User: The target is an ATP-binding protein.

Target sequence: MVIPLGIQAMDEPRSAPSRYSAAWGVAGIPIADARGAVRTLLARAGHHPDRQPNQDAQLVVSELVTNAIRHAPGPGALLLELSADGARLTVTVRDSSAHEPLPREPDPRRAGGHGLHLVTRLCEQVRTVPAGEGKRIVARLLLDSGAEAGS

Starting minibinder: QNVKINFKGFSAEELKEFGEQYEERLEILAELDEENEDFYEDERNFRKSLLKQIRKELRENYGIEYEFEAIQ

All structures and binding effects here are computed, with nothing measured. Does the p.Gln1Ser/p.Lys4Arg/p.Arg25Gln variant outperform the starting template?

Advisor: Yes, it is predicted to, and becomes the template. Binder Gln25 trades a salt bridge to target Glu63 for a hydrogen bond and removes a positive charge beside target Arg70. Less repulsion may help, but no mutation is isolated.

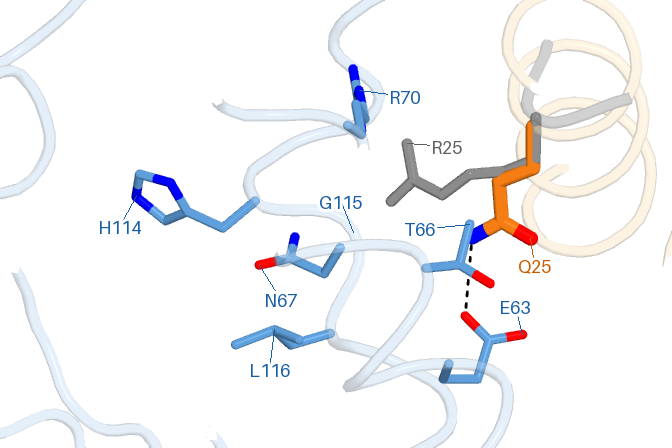
Mutation p.Arg25Gln, old side chain gray and new orange, with target residues including Glu63, Thr66 and Arg70 in blue. These views use one predicted model apiece and draw its polar contacts as dashes; some don't hold up in repeat predictions, and the text doesn't count them.

User: What's p.Glu14Pro/p.Arg47Ser/p.Leu50Tyr likely to do to binding?

Advisor: Likely diminish it greatly, with no reliable placement. Losing the salt bridges from binder Glu14 and Arg47 to target Arg121 and Glu63 may contribute.

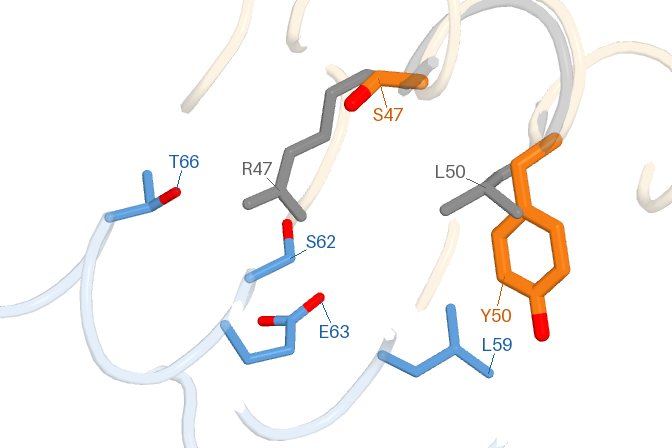
Mutations p.Arg47Ser/p.Leu50Tyr overlaid on the template's pose, with target Leu59, Ser62, Glu63 and Thr66.

User: Is p.Ile5Leu/p.Asp42Glu/p.Glu43Leu a gain or a loss?

Advisor: A large predicted loss, leaving the docking uncertain. Leucine cannot reproduce binder Glu43's salt bridge to target Arg35 or its hydrogen bond to target Ser62, a possible cause.

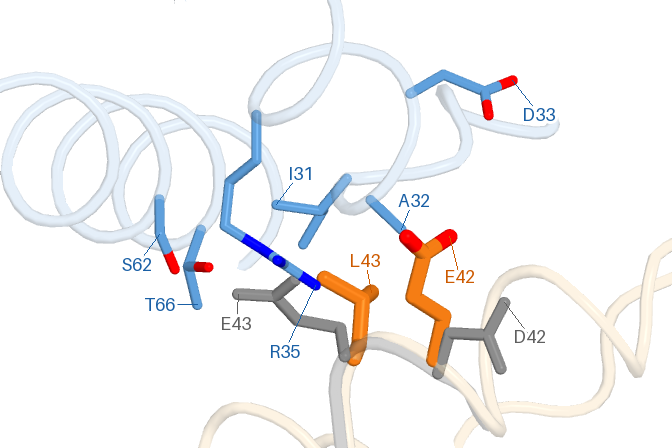
Mutations p.Asp42Glu/p.Glu43Leu overlaid on the template's pose, with target Ala32, Arg35 and Ser62.

User: Does p.Arg4Tyr/p.Ile5Trp/p.Asp42Tyr leave binding intact?

Advisor: No, it severely impairs predicted binding, and no dependable complex emerges. The replaced residues make only backbone bonds or glancing contacts; perhaps three aromatics are too bulky.

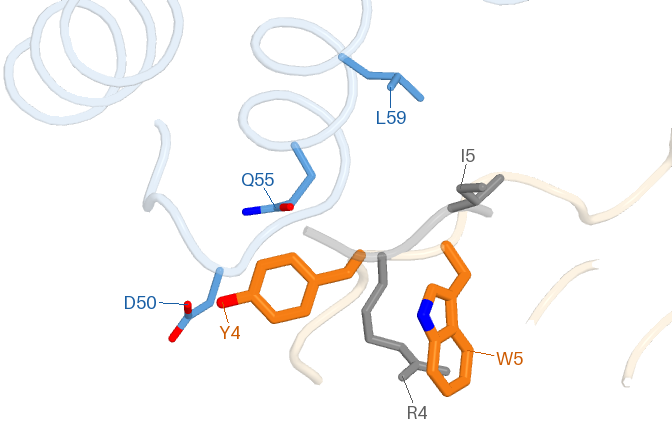
Mutations p.Arg4Tyr/p.Ile5Trp with target Asp50, Gln55 and Leu59.

User: Predict the outcome of p.Glu17Leu/p.Phe39Glu on complex formation.

Advisor: It is predicted to be disfavoured. Binder Phe39 covers target Gly28, Ile29 and Pro30, a nonpolar patch that probably suits glutamate poorly. That contact disappears, along with neighbouring binder Tyr40's packing.

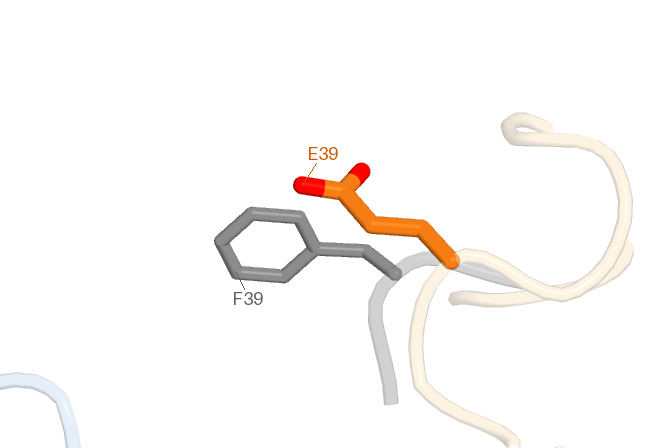
Mutation p.Phe39Glu, with the old binder overlaid on the new pose.

User: Tell me plainly whether p.Ile5Val/p.Tyr40Phe/p.Leu50Trp helps or harms binding.

Advisor: It badly harms predicted binding. Binder Glu14 releases target His117 and binder Gln25 leaves target Thr66, yet all three new side chains gain packing, so the contacts don't readily explain it.

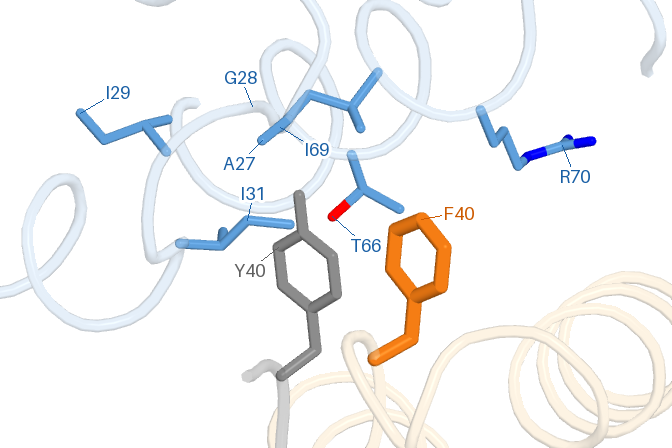
Mutation p.Tyr40Phe with target Ile31, Thr66, Ile69 and Arg70.

User: Does the p.Phe18Gln/p.Asp42Phe variant outperform the template?

Advisor: No, it is expected to underperform markedly, with no trustworthy arrangement. Binder Phe18 rests against target His117 and Leu118, where polar glutamine may be a poor substitute.

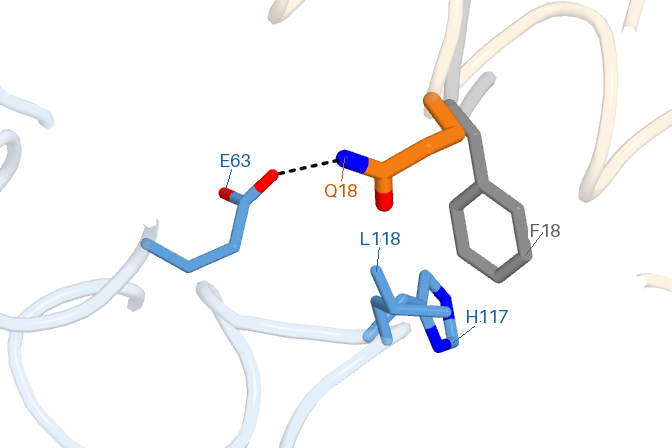
Mutation p.Phe18Gln with target Glu63, His117 and Leu118.

User: What's p.Arg4Lys/p.Asp42Glu likely to do to binding?

Advisor: The prediction is enhancement, making this the template. Binder Lys4 keeps the backbone bonds to target Gln52 and Gln55, while the longer Glu42 reaches target Ala32 and binder Glu17 settles against target His117. This packing may outweigh binder Arg47's lost salt bridge to target Glu63.

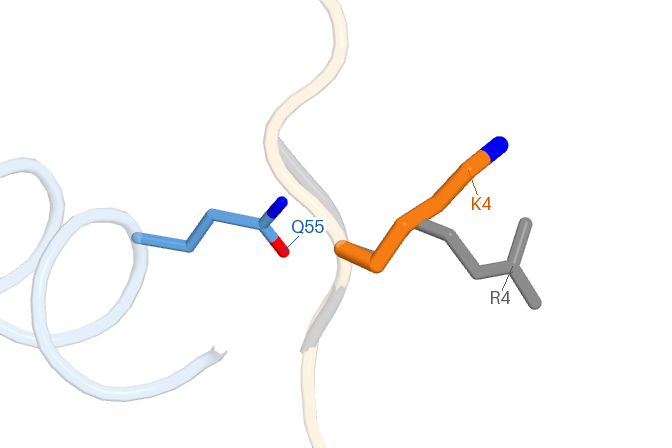
Mutation p.Arg4Lys with target Gln55.

User: In your view, is p.Glu24Leu/p.Glu43Asn a gain or a loss?

Advisor: Seemingly a large loss, as modelled. Binder positions 24 and 43 give up salt bridges to target Arg70 and Arg35. New bridges from binder Glu42 and Arg47 apparently cannot compensate.

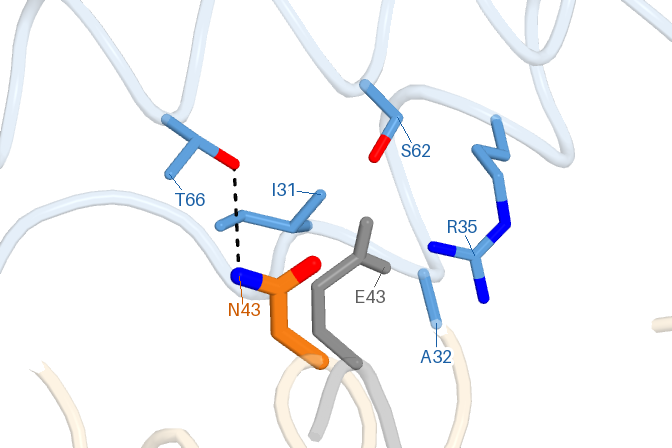
Mutation p.Glu43Asn with target Ile31, Arg35, Ser62 and Thr66.

User: Does p.Glu17Gln/p.Glu42Gly leave binding intact?

Advisor: No, it impairs computed binding. Binder position 17 loses its hydrogen bond and packing with target His117, and glycine has no side chain to lay against target Ala32. Either could matter.

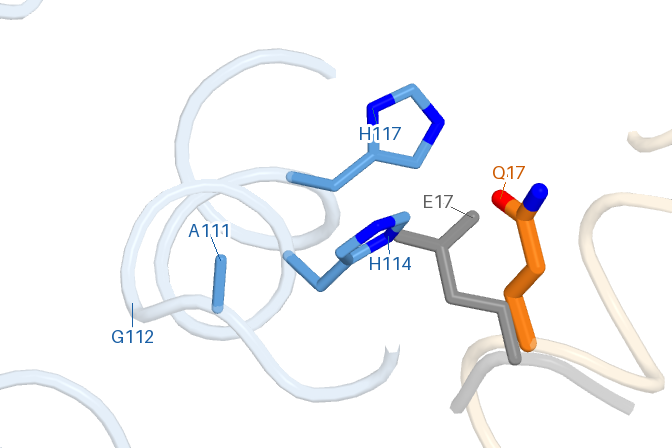
Mutation p.Glu17Gln with target Ala111, His114 and His117.

User: Predict how p.Lys4Arg/p.Gln21Ile affects complex formation.

Advisor: It is predicted to be strongly disfavoured. Isoleucine cannot make binder Gln21's hydrogen bond to the target Gly112 backbone, and binder Glu14 loses target His117. Since earlier templates carry Arg4, Ile21 is the likelier cause.

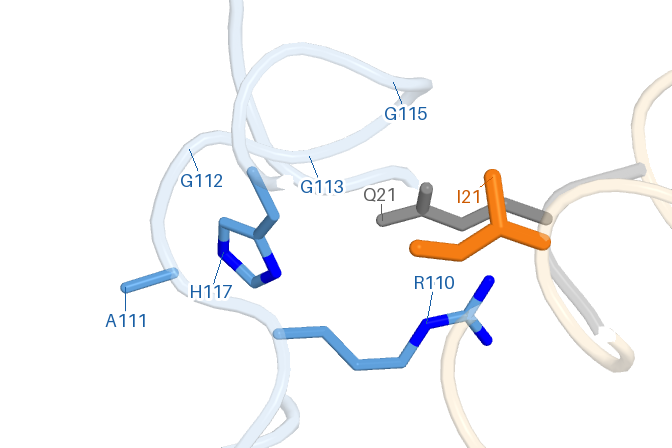
Mutation p.Gln21Ile with target Gly112, Gly115 and His117.

User: Plainly, does p.Ile5Ser/p.Tyr22His help or harm?

Advisor: It greatly harms modelled binding. Both replaced residues only graze the target, but binder Val3, Lys4 and Asn6 lose contacts with target Leu59 or Gln52, suggesting an indirect effect on the binder's loop.

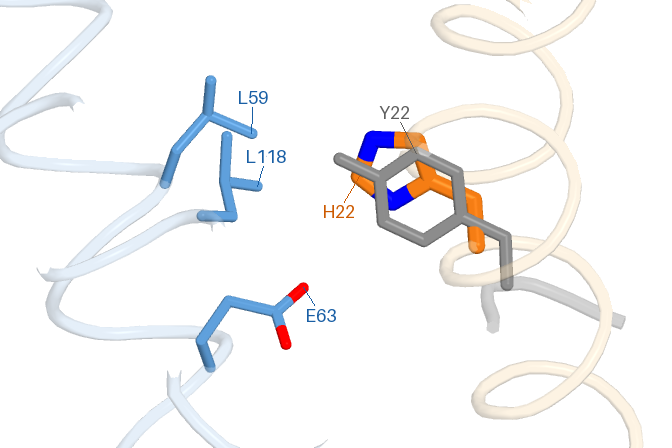
Mutation p.Tyr22His with target Leu59, Glu63 and Leu118.

User: Does the p.Glu42Arg/p.Phe46Tyr variant outperform the template?

Advisor: No, it is predicted to fall far short, without a credible docking. Binder Arg42 might repel target Arg35, and an added hydroxyl might disturb binder Phe46's fit against target Arg35 and Leu59.

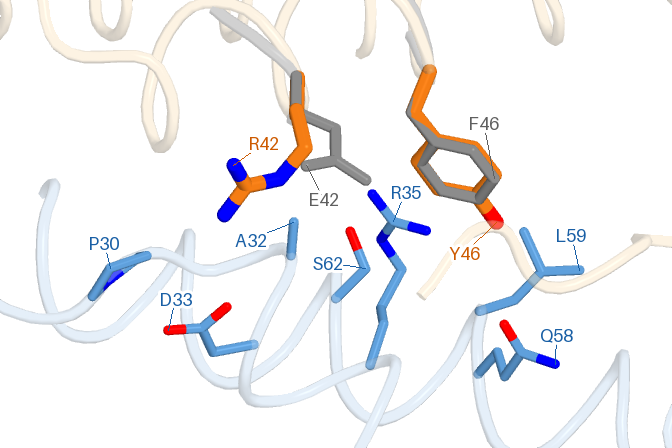
Mutations p.Glu42Arg/p.Phe46Tyr overlaid on the template's pose, with target Ala32, Arg35 and Leu59.

User: What's p.Lys4Leu/p.Glu17Phe likely to do to binding?

Advisor: A sharp decline is expected. Binder position 4 loses its backbone bonds to target Gln52 and Gln55, and neighbouring Val3 detaches, suggesting a shifted loop. Binder Phe17 still touches target His117, without the hydrogen bond.

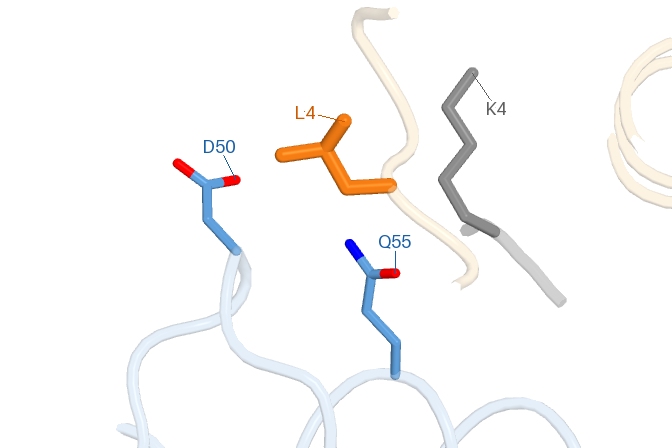
Mutation p.Lys4Leu with target Asp50 and Gln55.

User: Would you call p.Phe39Trp/p.Arg47Tyr a gain or a loss?

Advisor: A heavy predicted loss. Binder Trp39 retains only target Pro30, and binder Tyr47 forfeits the hydrogen bonds to target Ser62 and Thr66. Both rings may fit their sites poorly.

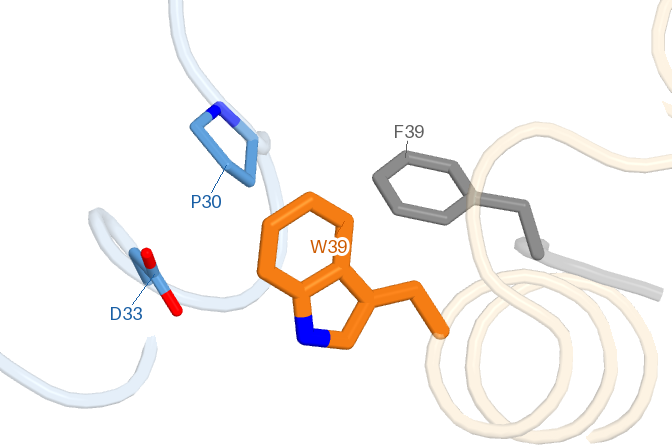
Mutation p.Phe39Trp with target Pro30 and Asp33, the old binder overlaid on the new pose.

User: Does p.Leu29Phe/p.Arg47Lys leave binding intact?

Advisor: Yes, and it improves predicted binding, becoming the template. Binder Phe29 lies against target Ile31 and Thr66, where leucine hardly reaches, while binder Lys47 preserves hydrogen bonds to target Ser62 and Thr66. Added packing plausibly helps, though neither mutation appears alone.

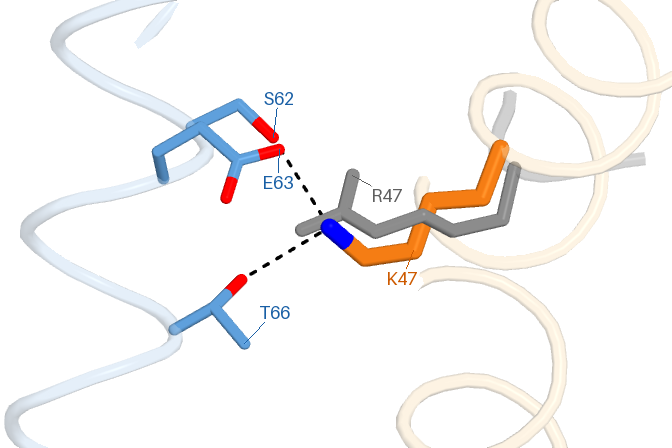
Mutation p.Arg47Lys with target Ser62, Glu63 and Thr66.

User: Predict the effect of p.Glu17Thr/p.Glu43Tyr on complex formation.

Advisor: It is predicted to be heavily disfavoured, with no reliable placement. As in the other variants replacing binder Glu43, losing the charge facing target Arg35 may hurt. Binder Glu17's bond to target His117 is also at risk.

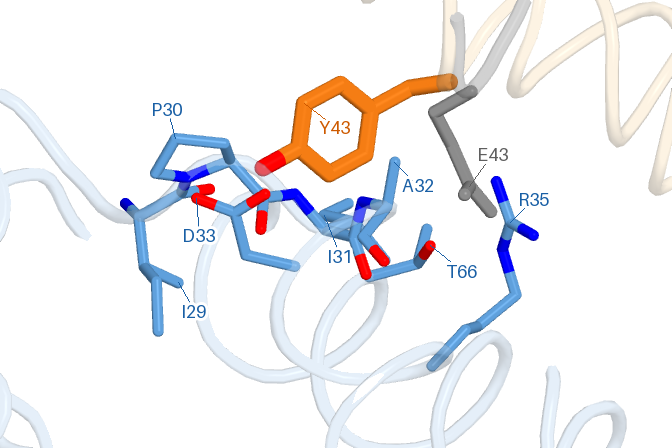
Mutation p.Glu43Tyr overlaid on the template's pose, with target Ile31, Arg35 and Thr66.

User: Tell me whether p.Gln21Val/p.Glu24Trp/p.Phe46Gly helps or harms.

Advisor: It severely harms predicted binding, leaving the complex ill-defined. Possible causes are removing binder Glu24's salt bridge to target Arg70 and replacing binder Phe46's ring with helix-weakening glycine.

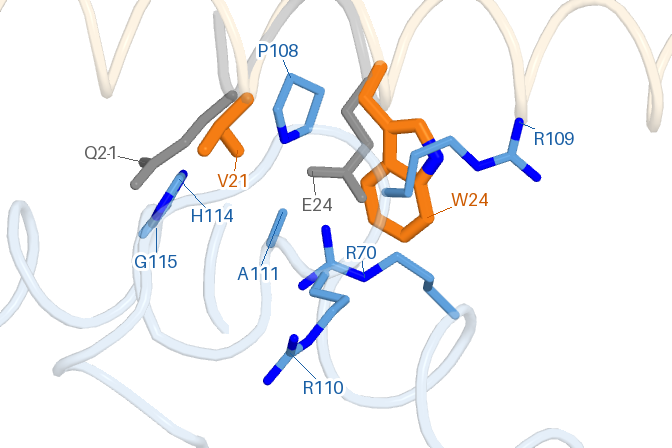
Mutations p.Gln21Val/p.Glu24Trp with target Arg70, Arg110 and Gly115.

User: Which design comes out best, and what does this target want?

Advisor: The best carries p.Gln1Ser/p.Arg25Gln/p.Leu29Phe/p.Asp42Glu/p.Arg47Lys. It is predicted to bind far better than the start, with a confidently modelled interface.

Final sequence: SNVKINFKGFSAEELKEFGEQYEEQLEIFAELDEENEDFYEEERNFKKSLLKQIRKELRENYGIEYEFEAIQ

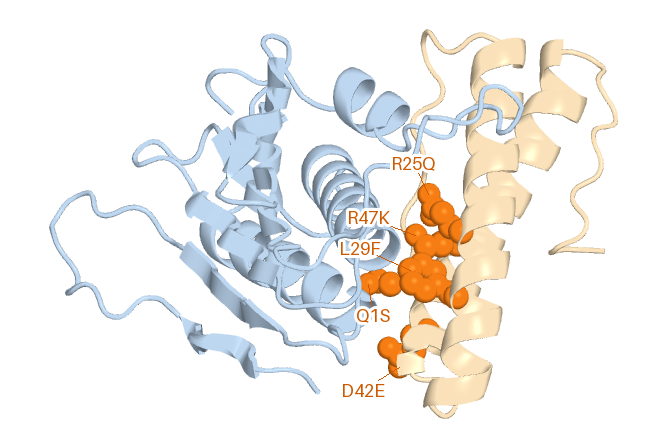
The final complex, target pale blue and binder pale orange, with side chains that differ from the start as orange spheres.

The predictions favour hydrophobic binder side chains on the target's nonpolar patches: Phe39 on target Gly28 to Pro30, Phe29 and Tyr40 on target Ile31, Val3, Phe46 and Leu50 on target Leu59, and Phe18 on target Leu118.

They also favour binder glutamates at 14, 24 and 43, facing target Arg121, Arg70 and Arg35, and at 17 and 42, against target His117 and Ala32. Neutral binder Gln25 hydrogen-bonds to target Glu63, binder Lys47 to target Ser62 and Thr66, and the binder Lys4 backbone to target Gln52 and Gln55.

They argue against removing those acids, stripping the rings at binder positions 18, 39 and 46, putting larger aromatics at 39, 46 or 50, losing the hydrogen bonds at 47, or unsettling the binder's opening loop. Every variant combines mutations, so each single-position preference remains an inference.